A helical minibinder against a Bacillota ATP-binding protein

A phenylalanine in a loop, with a tyrosine and several glutamates nearby, marks the site studied here. The target was an ATP-binding protein from Bacillota, possibly a single domain of it, and the binder was a 66-residue helical miniprotein.

Target sequence: MQRGDIILDILEVIKNGESNTVEFKSWIKTPHFKEMIDLLVKEAVGFANTKGGRIFAGVEDNGEITGCNSFDTQNIIESIYDKTIPKLFTEIEIVQIQDKTILQITVEKSPNKISTSKGISYKRLGKNTKPDYPVEYSSNRIDGFKGDYSSKVIEPSIKKM

Starting binder: MLSAAEEYEEQRRQIEKLIRRFARKLRRNGGNSPEVRKFRRFMVRIIRRNGMAEYLPELDELVAEQ

Predicted starting complex, target first:
């Protein structure tokens, strides 16, 4: 493994900014682990449903490297696995850059459409991850409250998910 | 969209990839490292969840080779 080659590649990616396949997540502005996990699950699902991609935790939206502390990469991997349907594996590389530690979280494109455990699916549109809602079948207008469309009218899902 | 057989083979492919990752972690960190033990427990859970117990002896064999 060539540490210098990896660092140069990551610095170039960060310089180029967020994209359809790259997302930055601030660690220092997300003080609660549960909140960080929810954000990572959303992004991972979005990448898995589109082209795959990488999440750089410890990088600000403007590309500033602020780093991560008090992290447990295995706990993050297991949390994303446990909170996705079908289950989604991710790979995390710990990278030392500019006296900071960042996490490179790699997400492969999934052959199956992935949702969160709450039933919400996401996709990448440009540099943003957006909900991928089905056609709405409810008169309920509360945003974020969509039925589990995978089990309803859209498919013969009465027999399966 | 994957058939049931294709979904099974996708899960098998993922487990085999995880075994290769485990072997790398084991070589770098040793079998007694907390990271390796934690990853092994996760792999055992996944292997059993997917009904692929044939991979459990392979994990044991990798650890024994250290």

All structures were modelled, and each verdict on binding is a prediction drawn from the modelled interface, not a measurement. Each variant was built on the incumbent, the best design so far, and compared with it. Below, residues numbered 72 or higher, including that phenylalanine, F89, are the target's; lower numbers are the binder's.

Variant 1. In E10H+E35L, the first substitution replaced a glutamate resting against target P111, and the second one with no steady target contact. Computed binding went up, and this became the incumbent. The pose shifted, with H10 lying against P86 and hydrogen-bonding to N112 and the K87 backbone. L35 stayed off the target, so the histidine is the likelier contributor, though it was not tested alone.

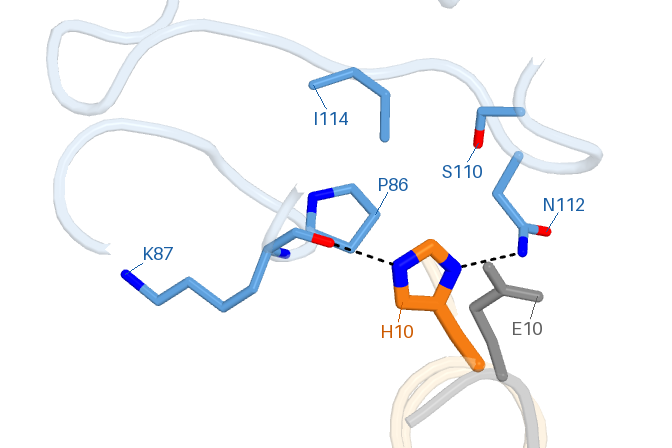
E10H near target P86, K87 and N112, with the old binder laid onto the new pose, the old side chain gray, the new one orange and target residues blue. Each close-up shows one of several predicted models, with close polar atoms joined by dashes; the text follows the consensus of the predictions, so the two can differ.

Variant 2. K38Y+F42Y altered the second helix, where K38 paired with target D72 and touched Q74, and F42 contacted E78, Y81 and F89. Predicted binding was far weaker, and the binder could not be placed reliably. Losing the charge pair or crowding a hydroxyl into the interface could each be responsible.

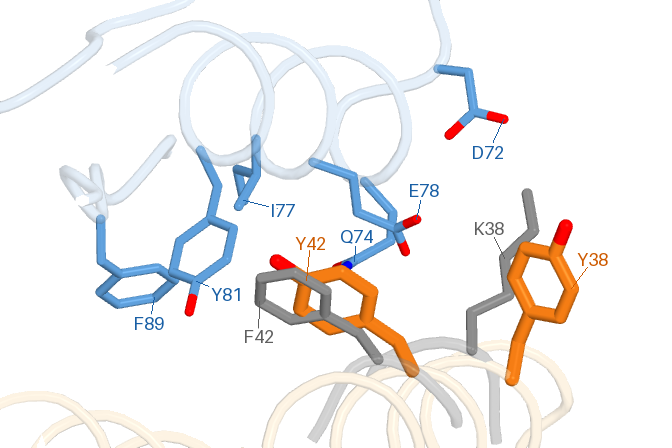
F42Y and K38Y laid onto the earlier pose, near target D72, Q74, E78 and Y81.

Variant 3. R21K+R45G replaced an arginine that touched F89 and formed salt bridges with E91 and E108, and another that paired with E78 and D82. The variant came out far behind in the prediction, with no trustworthy pose. Glycine removes the charge and tends to loosen a helix, which may have mattered more than the conservative lysine.

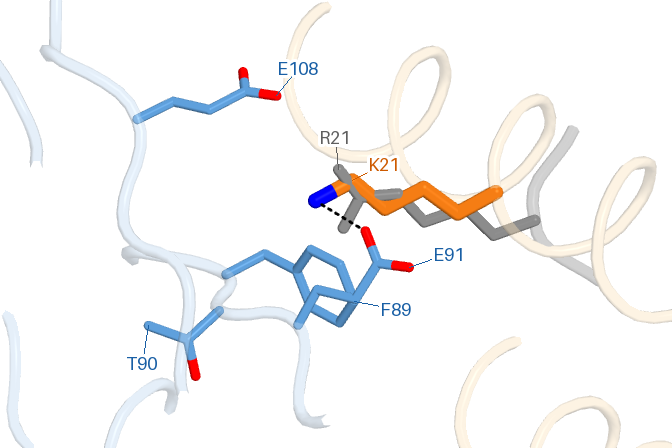
R21K beside target F89, E91 and E108.

Variant 4. L18M changed a first-helix leucine that lay against target F89. It was predicted to strengthen binding greatly and became the incumbent. M18 reached Y81 as well as F89, suggesting that a longer, flexible, nonpolar chain fitted better between the rings. The gain came even though R21 lost its salt bridges to E91 and E108.

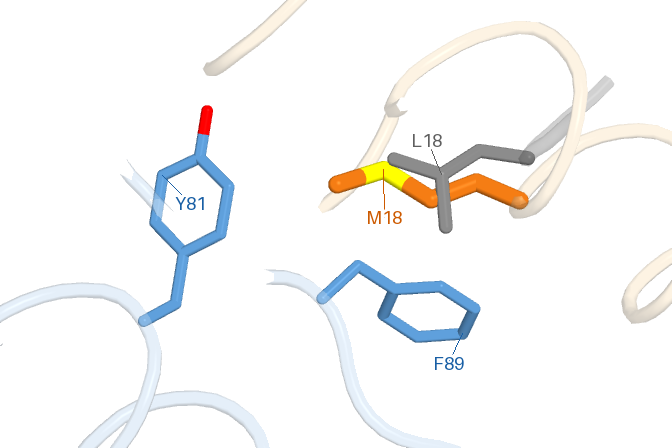
L18M with target Y81 and F89.

Variant 5. K17N+R45W replaced K17, which lay along F89 and paired with E108, and R45, which paired with E78. Computed binding went down sharply. N17 made no steady contact, W45 leaned on E78 and Y81, and in the shifted pose M18 lost Y81. Asparagine was probably too short, while tryptophan may have displaced the binder.

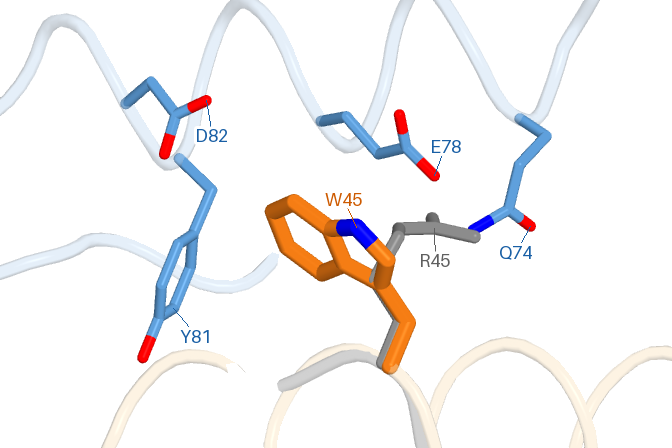
R45W near target E78 and Y81, with the old binder laid onto the new pose.

Variant 6. Before R13K+Q14H+M18K, R13 grazed target P111, Q14 hydrogen-bonded to the F89 backbone, and M18 contacted Y81 and F89. The combination was computed to be highly unfavorable, leaving the pose uncertain. Burying a charge at position 18 is a plausible cause, as is disturbing the backbone hydrogen bond.

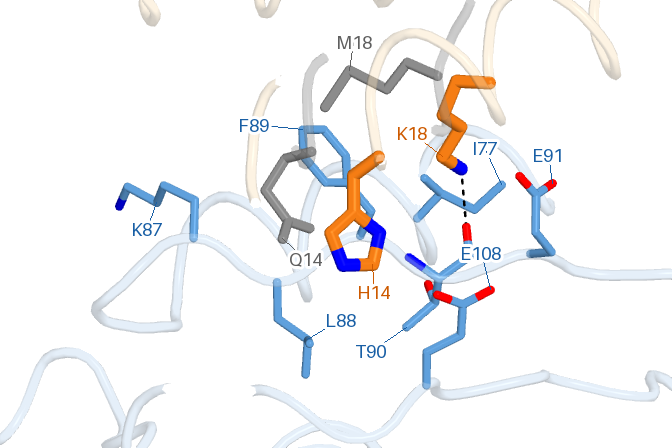
M18K and Q14H near target K87, L88 and F89.

Variant 7. K17R+R24K exchanged basic residues: K17 had touched F89 and paired with E108, and R24 had paired with E91. Predicted binding was essentially unchanged, so the incumbent stayed. R17 kept the lysine's contacts and added bonds to E91 and the F89 backbone, while K24 turned to E93. These charge pairs appeared largely interchangeable.

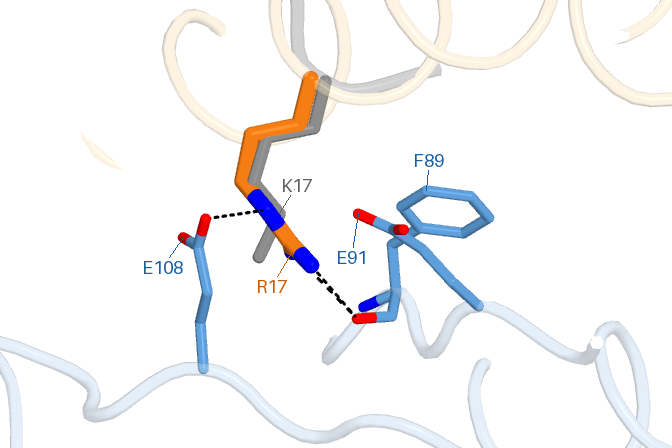
K17R with target F89, E91 and E108.

Variant 8. F42P replaced the ring lying against E78 and Y81 on the target helix. This was predicted to weaken binding severely, and no dependable pose emerged. Proline both removes the aromatic surface and disrupts helical hydrogen bonding, so the fold itself may have suffered.

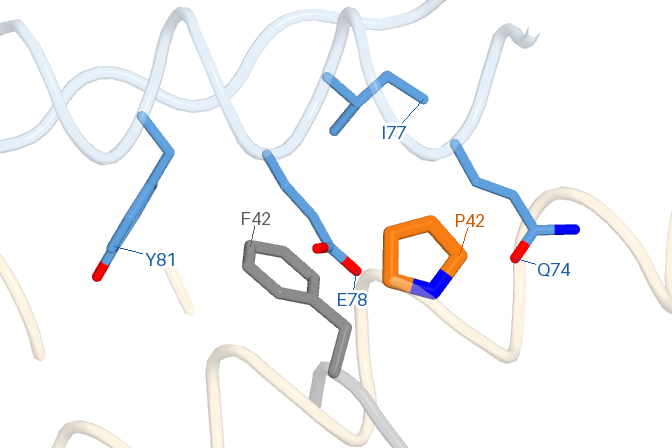
F42P facing target I77, E78 and Y81.

Variant 9. R21A+K38R acted on both interface helices. R21 had touched F89 and E91 and bonded to E93 and the I92 backbone; K38 had paired with D72 and touched Q74. The variant came out ahead in the prediction and took over as incumbent. A21 still met F89 and E91, and R38 kept the lysine's partners. Alanine may sit more easily against the target strand, but the contacts do not settle which substitution helped.

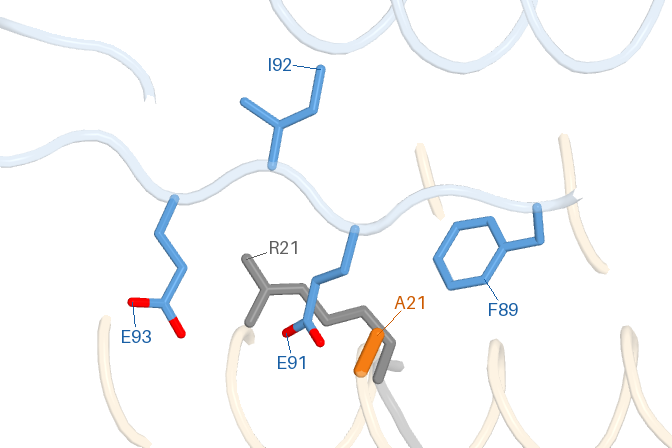
R21A beside target F89, E91, I92 and E93.

Variant 10. In E7T+R13Y+A21S, E7 had brushed P86, R13 had touched P111 and hydrogen-bonded to N112, and A21 had met F89 and E91. Computed binding held about level, and the incumbent remained. T7 lost contact, Y13 kept P111, and S21 touched F89 and hydrogen-bonded to E91. Position 21 seemed to accept either small residue.

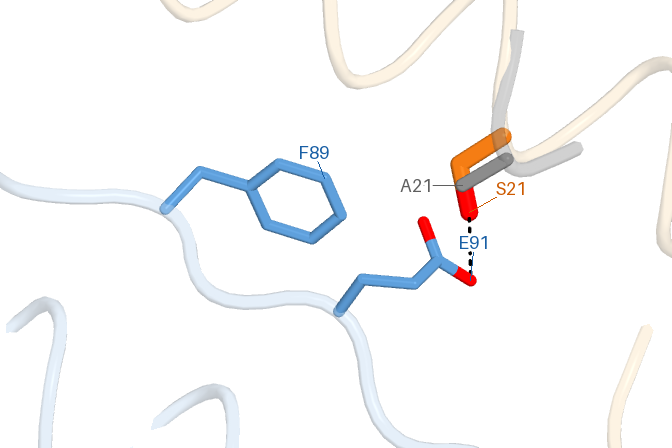
A21S with target F89 and E91.

Variant 11. L2M+R24M replaced the leucine against target P86 and N112 and the arginine paired with E91. The prediction hardly moved, and neither substitution was kept. M2 preserved the leucine's contacts while M24 made no steady ones, suggesting that the salt bridge was dispensable.

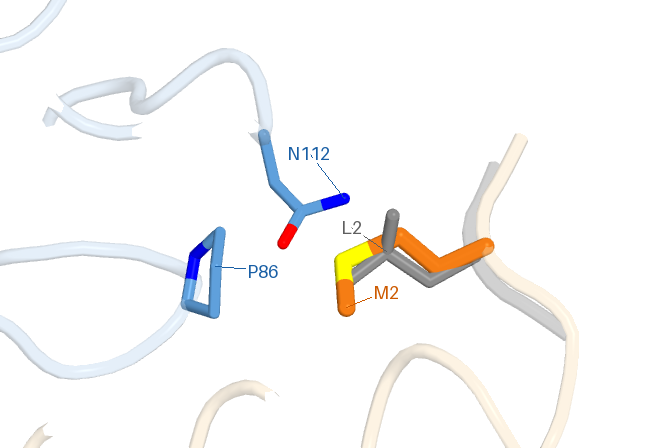
L2M with target P86 and N112.

Variant 12. L2G+M18Y+R20H changed L2, against P86 and N112; M18, against Y81 and F89; and R20, which skimmed E108. Predicted binding was much weaker. G2 and H20 lost contact, and Y18 kept F89 and bonded to the T90 backbone but missed Y81. The pose shifted and H10 left P86 and K87, perhaps because tyrosine was too bulky or the leucine anchor was gone.

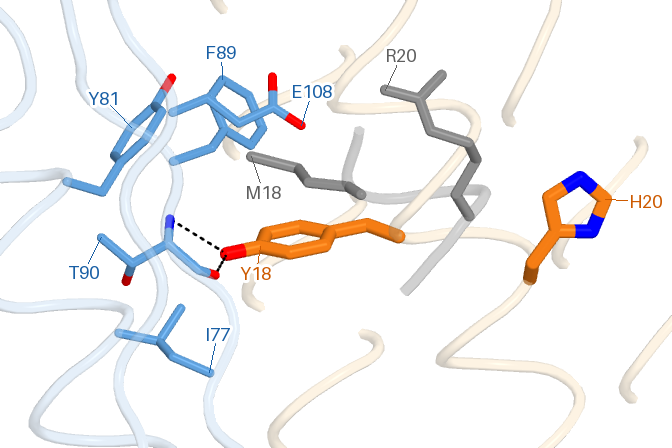
M18Y and R20H near target Y81, F89, T90 and E108.

Variant 13. F39L replaced a second-helix ring touching Q74, I77 and F89. It was computed to be roughly neutral and was not retained. L39 only brushed Q74 and F89, so the ring's fuller contact apparently contributed little.

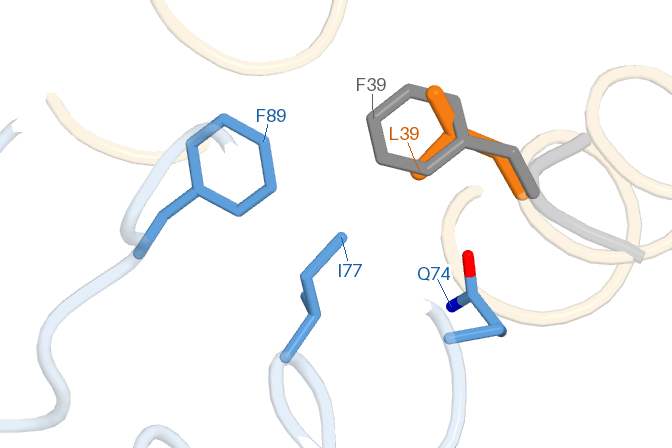
F39L near target Q74, I77 and F89.

Variant 14. E7Q removed the charge from a residue in glancing contact with P86. Computed binding stayed much the same, as did the incumbent. Q7 had no steady partner, consistent with a peripheral position.

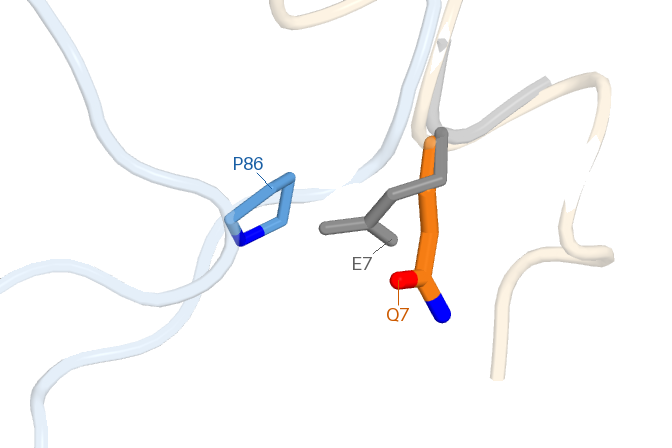
E7Q near target P86.

Variant 15. L2F+M18P replaced the residues contacting P86 and N112, and Y81 and F89, respectively. The pair was predicted to weaken binding greatly. F2 only grazed N112, P18 kept F89 alone, and the shifted pose cost H10 its hold on P86 and K87. Proline probably distorted the first helix, though L2F may share the blame.

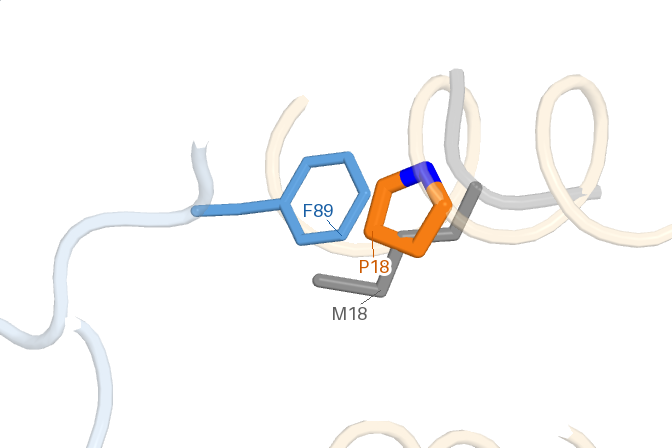
M18P near target F89, with the old binder laid onto the new pose.

Variant 16. Q14T+F42L shortened Q14, which bonded to the F89 backbone, and F42, which contacted E78 and Y81. Computed binding went down. T14 made only faint contacts, and L42 kept E78 but lost Y81. New salt bridges from R49 to E78 and D82 did not compensate, suggesting that the hydrogen bond, the ring contact or both mattered more.

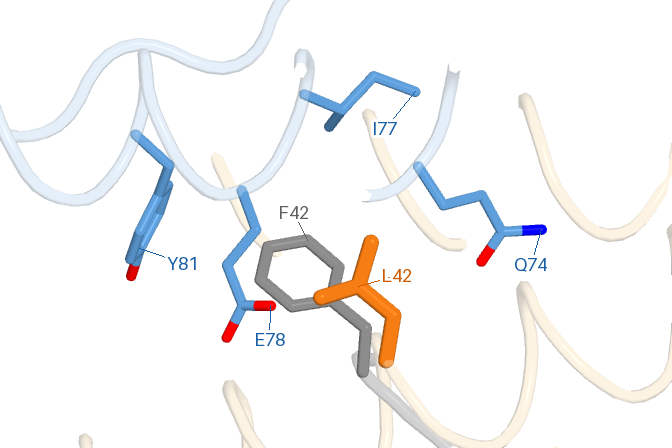
F42L facing target E78 and Y81.

Variant 17. In R13F+K17L+N29Y, R13 had touched P111 and bonded to N112, K17 had lain along F89 and paired with E108, and N29 had lacked steady contact. Predicted binding was stronger, making this the incumbent. F13 rested on P111, L17 met F89 and E108, and Y29 brushed I94. H10 regained its bond to N112, lost in variant 9, while K25 and R28 bonded to the backbones of I92 and I94. Better nonpolar contact may have outweighed the lost salt bridge, but no substitution was isolated.

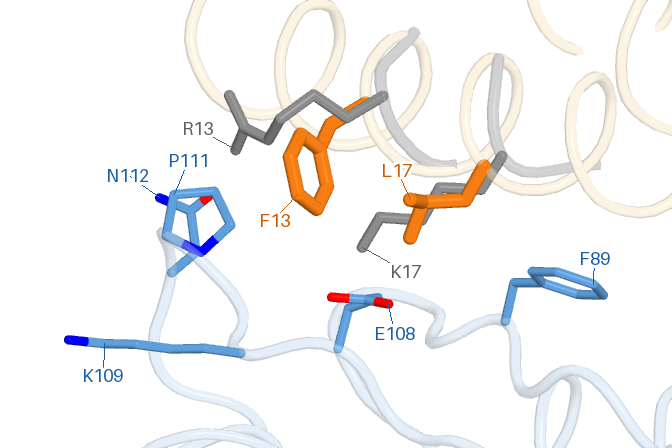
K17L and R13F near target F89, E108, P111 and N112.

Variant 18. F39L+A53E+E65A changed the ring against Q74, I77 and F89, plus two third-helix residues without steady target contact. The prediction showed little difference, and the incumbent stood. L39 again only skimmed Q74 and F89, while E53 and A65 stayed clear, in keeping with tolerant positions.

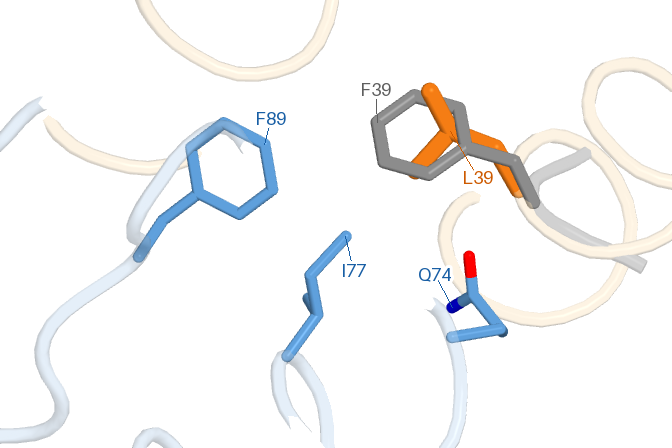
F39L beside target Q74, I77 and F89.

The best design overall was variant 17, which carried E10H+R13F+K17L+L18M+R21A+N29Y+E35L+K38R. Its modelled interface was confident, and its predicted binding was far stronger than the starting binder's.

Final binder: MLSAAEEYEHQRFQIELMIRAFARKLRRYGGNSPLVRRFRRFMVRIIRRNGMAEYLPELDELVAEQ

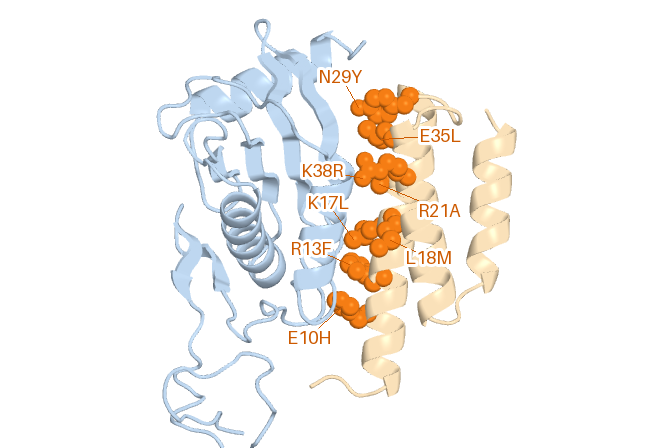
The final complex, with the target pale blue, the binder pale orange and side chains that differ from the start as orange spheres.

The predictions favored nonpolar cover over target Y81 and F89. Methionine at binder position 18 reached both rings and was the only improvement isolated to one substitution. Around it, the preferred design had phenylalanine at 42 against Y81, leucine at 17 and a small residue at 21 against F89, and an aromatic at 13 on P111. Its polar anchors were H10 at K87 and N112, Q14 at the F89 backbone, and basic residues at 38 and 45 facing D72 and E78, though their separate contributions remained unresolved.

Positions 7, 24 and 39 tolerated the changes tried, and extra salt bridges brought no reliable predicted gain. The predictions disfavored proline at 42 and, in combined variants, lysine, tyrosine or proline at 18, tyrosine or leucine at 42, and replacement of Q14 or R45.